Client: A tyrosine stands out on one of the helices at this site, and I want to understand how a minibinder fits around it. The target is a putative HAD superfamily hydrolase from Sporolactobacillus.

Target sequence: METKEWIFFDLGSTLIDESAQENYIVRQMSRALATLGCSYSADYIRHLREEACKAYKHTANDVLPSLVENDEQYEFVRSKAVYLPEQEFLYPKVIELLSDLSARYHLGIIANQSDDAQERMKKLNIHEYFSVFALSGELGIKKPDARIFSYALEQAGCTPGEAYMVGDRLDFDIYPANKLRMKTIRVLQGMARLQKPKNSDYVPTMTVRAVDDLRKMLHKKR

Starting binder: SMTKKERQRKVIKHLADLIQDEEIKEELLKIVDEAGDDVTEAIEKAAKYLKENGYDNLADLVLEL

The two are predicted to dock like this:
């Protein structure tokens, strides 16, 4: 009997639709900046974050410093633009997808998330499908650092060639997994759908428009 | 505390930092510096230069300042 392969998933913009959360965050940033005398619309901030993402930058860490004068203002705006779990929604058919794939694959998570990520996955009814969790808030290591991927592979007890990485960001998900010689699947969901590969190291093994399309792509049983 | 003009110049310089092509980035920064206190001129020239070099979305962000 052949060893089951592994599929590791990102969370944001891969299994979890962050569009409502993103809209909330940029509105709160706009409001907080306005109280500091800085007039930027939510749409303007959203477009700045899109351009940062396309340039392989962090949409929060690499944008907000350009809009404030100092660290005090930075922390003030960050304190107002907090994450709201009730704005988390699964993409269509994610639970059916995970149920179907778990019959043929071992499933794991590799994600940059706060330390409450496993509790949030339980509330979304997806936690039960995964047996390995490589979460930055638990490990103190984050993507694109190869060590979070190596940790996941070690916990899985598999080689890179026996594993897929599924994610949206070419710089955070695809590139580091490619460098470890994992197979990679890019989903064209969320802001990172606008990214283009810098070079061949950023080219995924496969690309799908929606994460549920993996059903057809990975329909093999042996 | 920063004036509106100073904030506008800071955002243009941030957008320049998103540009991978060093020659284009350097020319954009030069346009901003040469405009000095005339932020309207900096905006107009920077946006024109960005459009001429295929950075239409960045140019739109500059024009909305």
């Amino acid at each position: 009997m052949e060893t089951k392969e592994w599929i590791f998933f990102d969370l944001g913009s891969t299994l979890i639709d962050e569009s409502a959360q993103e809209n909330y965050i940029v509105r709160q940033m706009s409001r907080a900046l306005a109280t500091l005398g800085c007039s930027y619309s939510a749409d303007y901030i959203r477009h700045l974050r899109e351009e940062a993402c396309k340039a392989y930058k962090h949409t929060a860490n690499d944008v907000l410093p350009s809009l404030v004068e100092n660290d005090e203002q930075y922390e003030f705006v960050r304190s107002k633009a907090v994450y709201l779990p009730e704005q988390e929604f699964l993409y269509p058919k994610v639970i059916e997808l995970l149920s179907d794939l778990s019959a043929r694959y071992h499933l794991g998570i590799i994600a940059n998330q706060s330390d409450d990520a496993q509790e949030r996955m339980k509330k979304l009814n997806i936690h039960e499908y995964f047996s390995v969790f490589a979460l930055s808030g638990e490990l103190g290591i984050k993507k694109p650092d190869a060590r979070i991927f190596s940790y996941a592979l070690e916990q899985a007890g598999c080689t890179p060639g026996e594993a897929y990485m599924v994610g949206d960001r070419l710089d955070f998900d695809i590139y580091p997994a490619n460098k470890l010689r994992m197979k990679t699947i890019r989903v064209l969901q969320g802001m990172a759908r606008l990214q283009k590969p810098k070079n061949s190291d950023y080219v995924p093994t496969m690309t799908v428009r929606a994460v549920d399309d993996l059903r057809k792509m990975l329909h093999k049983k042996r | 505390s920063m004036t509106k003009k100073e904030r506008q110049r800071k955002v243009i310089k941030h957008l320049a930092d998103l540009i991978q092509d060093e020659e284009i980035k350097e020319e954009l920064l030069k346009i901003v510096d040469e405009a000095g206190d005339d932020v309207t001129e900096a905006i107009e020239k920077a946006a024109k230069y960005l459009k001429e070099n295929g950075y239409d979305n960045l140019a739109d962000l500059v024009l909305e300042l």

Consultant: That is the target's Tyr44. Every structure and binding change here comes from a computer prediction, with no laboratory measurement behind it. The binder's fourth helix and tail lie against Tyr44 and its neighbors His47, Leu48 and Glu51. The binder's first helix runs from the target's Cys38 and Tyr40, past Ser66, to Ala55 and Lys57.

Client: What happens with L61V and E64Y?

Consultant: Predicted affinity falls sharply. In the starting design, the binder's Leu61 nestles among the target's Tyr44, His47, Leu48 and Glu51, with its backbone hydrogen-bonded to Tyr44, and the binder's Glu64 also leans on that tyrosine. The variant has no reliable docking arrangement. Valine may be too short to fill the space, though the bulky new tyrosine could also be responsible.

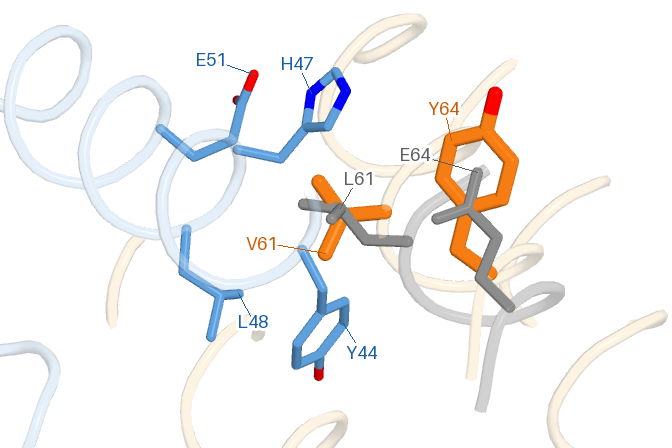
L61V and E64Y beside the target's Tyr44, His47, Leu48 and Glu51, with old side chains in gray, new ones in orange and target residues in blue. Throughout, dashed lines are the polar contacts of just the one model drawn; the text goes by what most predictions agree on, which may be fewer bonds.

Client: How about M2R with R7F?

Consultant: That pair is predicted to impair binding. The binder's Met2, in the opening loop, rests on the target's Glu69 and hydrogen-bonds to it through the backbone, while Arg7 in the first helix lies against the target's Cys38. Arginine near a glutamate sounds attractive, but the variant's placement is too uncertain to show any such pairing.

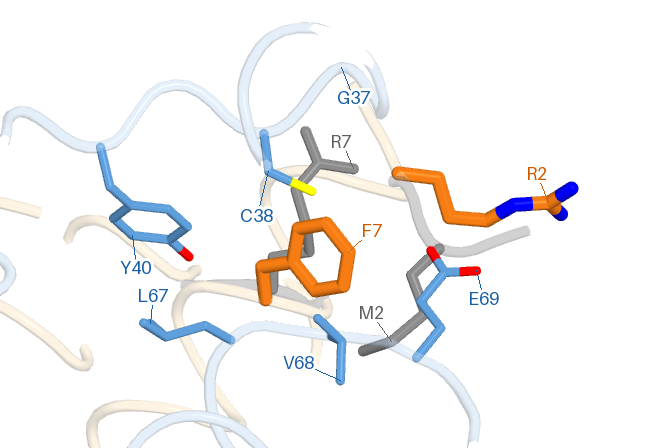
R7F and M2R near the target's Cys38, Tyr40 and Glu69.

Client: And L18I together with L61S?

Consultant: It comes out far behind in the prediction, with no dependable complex. The binder's Leu18 normally covers the target's Glu51, Ala52 and Ala55, and isoleucine branches closer to the backbone, which may alter that fit. Serine at 61 removes most of a well-enclosed hydrophobic side chain, a plausible but unseparated cause.

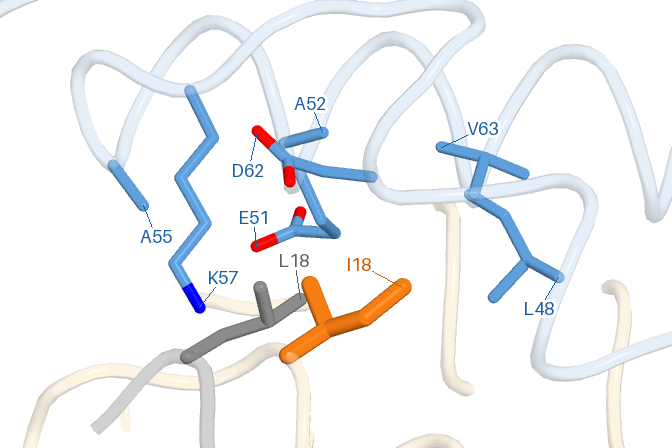
L18I near the target's Glu51, Ala52 and Ala55.

Client: What do D17W and L58N do?

Consultant: They are computed to be unfavorable. The binder's Asp17 trades its salt bridge with the target's Lys57 for tryptophan contacts with Lys57 and Asp62. In the fourth helix, Leu58 lies along the target's Glu51, which asparagine only grazes. The binder's Leu15 gains contact with the target's Leu48, but its Leu65 leaves Tyr44. The added contacts apparently do not make up for the losses.

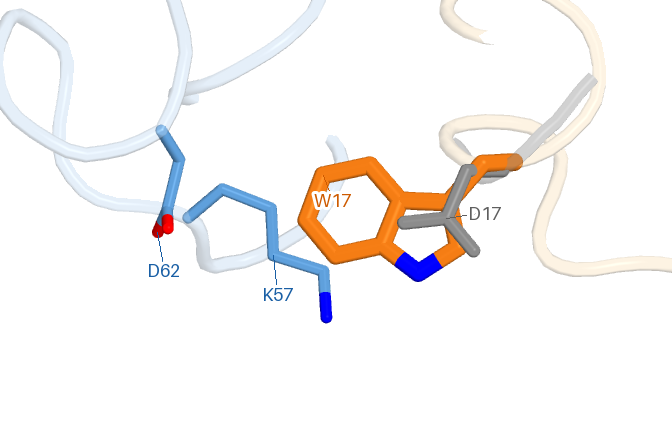
D17W beside the target's Lys57 and Asp62.

Client: What about K10R and E64D, which both keep their charge?

Consultant: The variant underperforms in silico. The binder's Lys10 hydrogen-bonds to the backbone of the target's Pro65 and Val68 and rests against Ser66. Arginine keeps those bonds but loses the Ser66 contact, while the shorter Asp64 still reaches Tyr44. That suggests side-chain shape matters as well as charge, at one position or both.

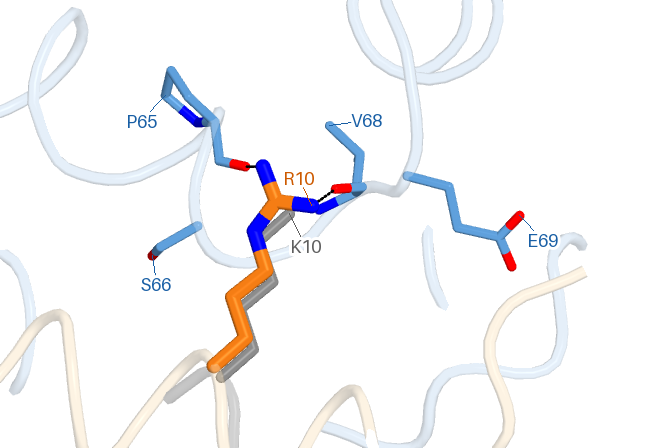
K10R with the target's Pro65, Ser66, Val68 and Glu69.

Client: How does the design fare with L15I and A46G?

Consultant: Predicted affinity rises markedly, and this variant becomes the current lead. The binder's Leu15 only brushes the target's Leu48, and isoleucine brushes both Leu48 and Tyr44. Position 46, in the binder's third helix, has no lasting target contact before or after. Meanwhile, the binder's His14 now settles against Leu48. The helices may sit a little differently, but these small contact changes do not explain so large a gain.

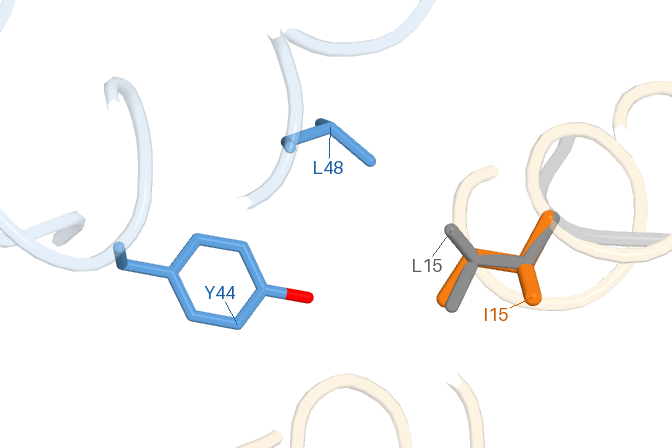
L15I near the target's Tyr44 and Leu48.

Client: With those mutations in place, what do D17F and L61I give?

Consultant: They fall far behind the current lead in the prediction, and the binder cannot be placed with any certainty. Its Asp17 now only skims the target's Lys57, so there is little direct contact to lose, although phenylalanine adds bulk. Isoleucine at 61 has leucine's size, but its different branching may suit the space between Tyr44 and Leu48 less well.

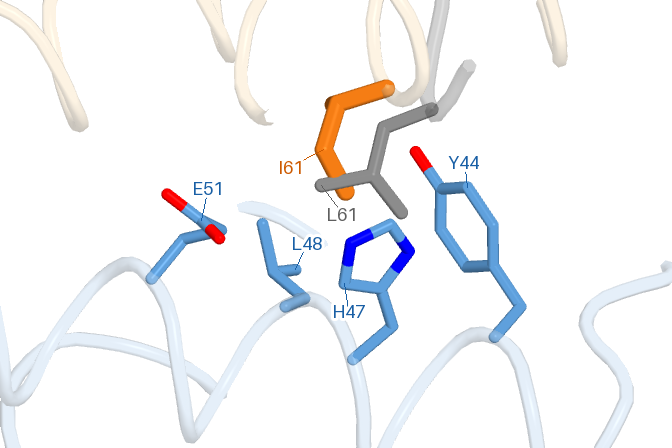
L61I among the target's Tyr44, His47, Leu48 and Glu51.

Client: And D17N with L58I?

Consultant: Predicted affinity falls. Asn17 skims the target's Lys57 as aspartate does, and Ile58 keeps the contact with Glu51. The binder's Asn57 even gains a backbone hydrogen bond to the target's His47. The contacts do not account for the decline, though isoleucine is generally less comfortable in a helix than leucine.

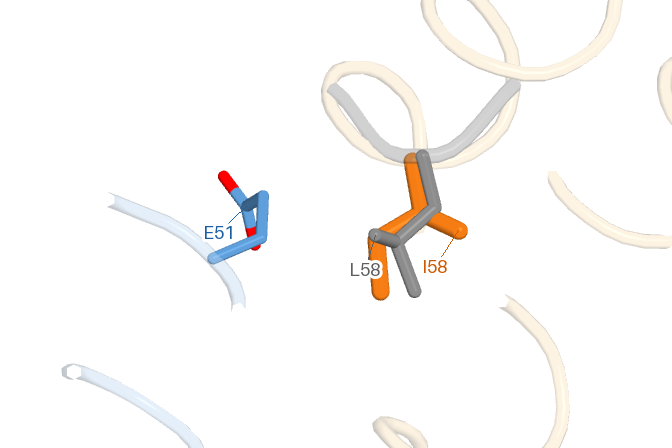
L58I beside the target's Glu51.

Client: What is the result for I15A and L61M?

Consultant: The pair is computed to be strongly unfavorable, and no convincing complex emerges. Alanine trims away the binder side chain that brushes the target's Tyr44 and Leu48. Methionine keeps position 61 hydrophobic, but it is unbranched and more flexible than leucine. Both changes could loosen the fit against the same target helix.

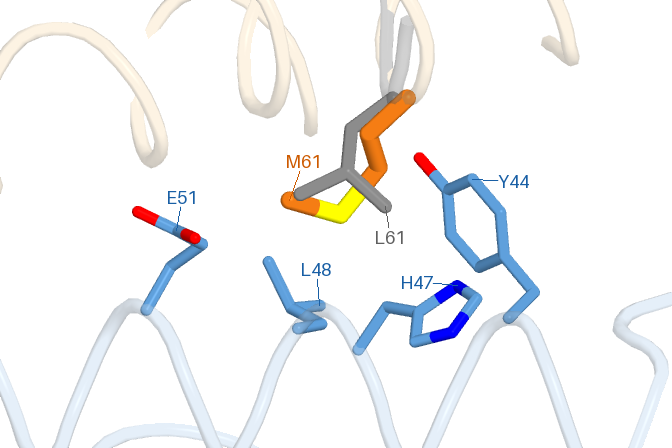
L61M, laid onto the earlier design's pose, with the target's Tyr44, His47, Leu48 and Glu51.

Client: How do L61W and E64M compare?

Consultant: They are predicted to impair binding severely. Both binder positions face the target's Tyr44 in the current lead, while the variant's docking is unresolved. Tryptophan may crowd the space that leucine fills, and methionine removes the charge at 64. Smaller, similar-sized and larger replacements for Leu61 all accompany steep predicted losses, though always alongside another mutation.

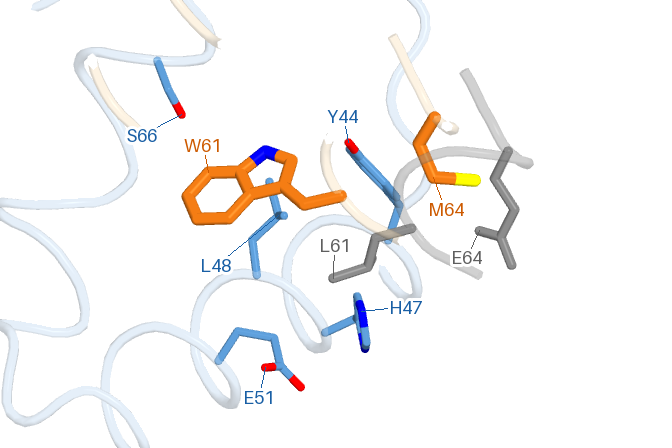
L61W and E64M near the target's Tyr44, His47, Leu48 and Glu51.

Client: What about L18F and N57M?

Consultant: This variant underperforms the current lead in silico. Phe18 keeps leucine's contacts with the target's Glu51, Ala52 and Ala55 and extends to Leu48 and Lys57. However, the binder's Asn57 hydrogen-bonds to Glu51, which methionine cannot replicate and hardly reaches. The binder's His14 also leaves Leu48 and bonds to the backbone of the target's Asp62. The broader coverage may not repay those lost interactions.

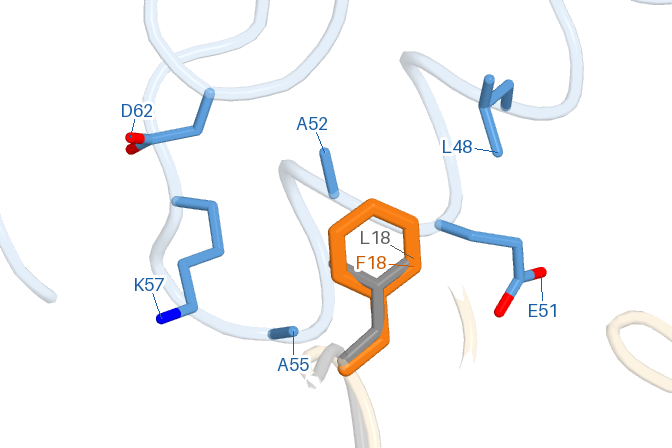
L18F with the target's Leu48, Glu51, Ala52, Ala55 and Lys57.

Client: And L18Q with L65R?

Consultant: Predicted affinity drops steeply, leaving no trustworthy binding geometry. Glutamine puts a polar amide where the binder's Leu18 covers the methyl groups of the target's Ala52 and Ala55, which offer no side-chain hydrogen bonds. Arginine adds charge at the binder's tail, where Leu65 lightly meets the target's Tyr40 and Tyr44. Either could be costly.

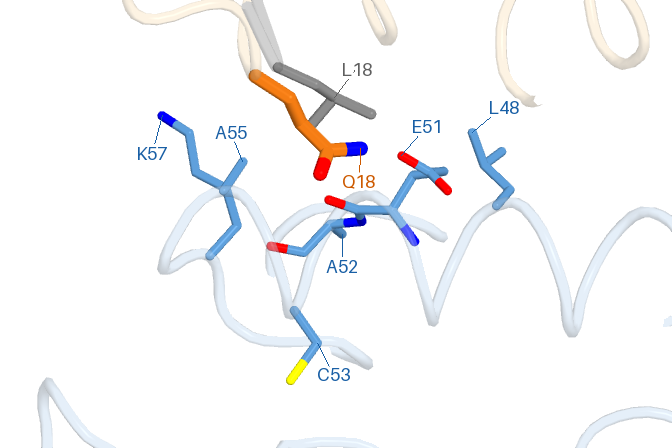
L18Q, laid onto the earlier design's pose, near the target's Glu51, Ala52 and Ala55.

Client: What follows from M2H and L58R?

Consultant: The combination comes out well behind in the prediction, by a wide margin. It replaces the binder's methionine against the target's Glu69 and its leucine against Glu51. Arginine could in principle pair with Glu51, but the modelled complex is too doubtful to support that. Leucine may be better suited to lying along the glutamate's hydrocarbon stem.

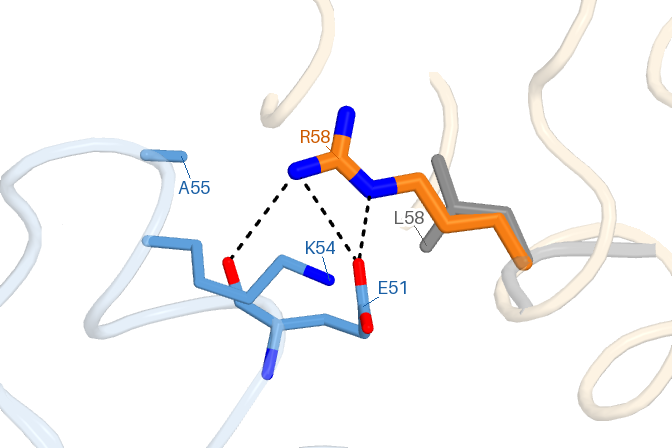
L58R near the target's Glu51, Lys54 and Ala55.

Client: How do V11F and H14L fare?

Consultant: They underperform heavily in silico, with no settled position on the target. In the current lead, the binder's Val11 sits against the target's Tyr40, and its His14 against Leu48 and Ser66. Phenylalanine may be too large for valine's place, and leucine lacks histidine's flat ring. Their effects cannot be told apart.

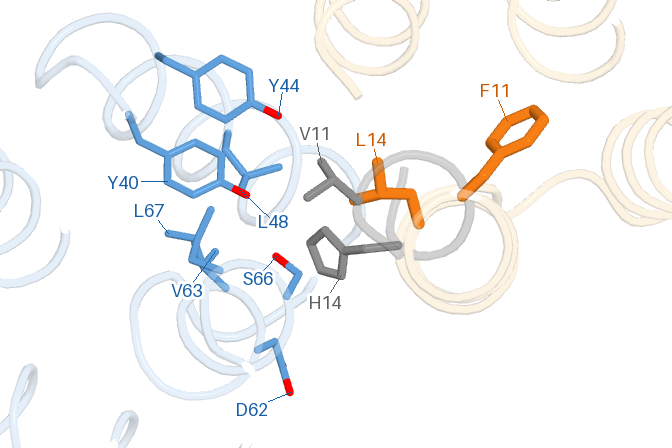
H14L and V11F near the target's Tyr40, Leu48 and Ser66.

Client: And H14F with D17S?

Consultant: These are predicted to improve binding greatly, and the variant becomes the current lead. Phe14 keeps histidine's contacts with the target's Leu48 and Ser66 and adds Asp62 and Val63. Ser17, like the aspartate, only skims the target's Lys57, which the binder's Leu18 now rests against. A larger, nonpolar ring plausibly suits the patch formed by Leu48 and Val63, although the serine may contribute too.

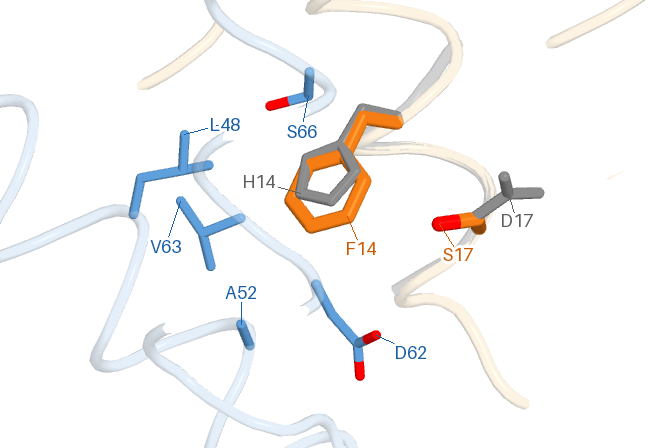
H14F and D17S near the target's Leu48, Asp62, Val63 and Ser66.

Client: Which design is best overall?

Consultant: That one, carrying L15I, A46G, H14F and D17S. It comes out far ahead of the starting binder in the prediction, with a confidently modelled interface.

Its sequence: SMTKKERQRKVIKFIASLIQDEEIKEELLKIVDEAGDDVTEAIEKGAKYLKENGYDNLADLVLEL

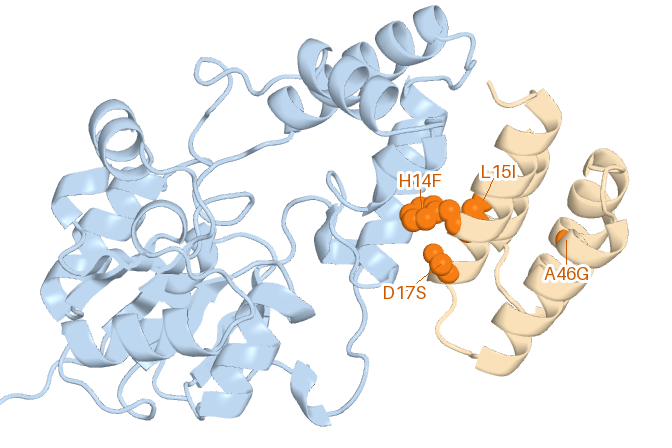
The whole final complex, with the target in pale blue, the binder in pale orange and side chains that differ from the start as orange spheres.

Client: So what does this target want from a binder?

Consultant: The predictions favor well-fitted hydrophobic side chains along the target helix from Tyr44 to Ala55. On the binder, that means leucine at 61 between Tyr44 and Leu48, leucine at 58 along Glu51, leucine at 18 over the two alanines, and phenylalanine at 14 against Leu48 and Val63. Compact Val11 meets Tyr40, while Glu64 and Leu65 flank Tyr44.

Around these, the favored design keeps the binder's Lys10 bonded to the backbone of the target's Pro65 and Val68, Asn57 bonded to Glu51, Arg7 to the backbone of Gly37, and Met2 against Glu69. It also retains Ile15, Gly46 and Ser17, and does without the salt bridge at 17.

The predictions argue against replacing Leu61, putting polar residues at 18 or 58, or adding bulk at 11 or 17. Because every mutation comes paired with another, each single-position preference remains an inference.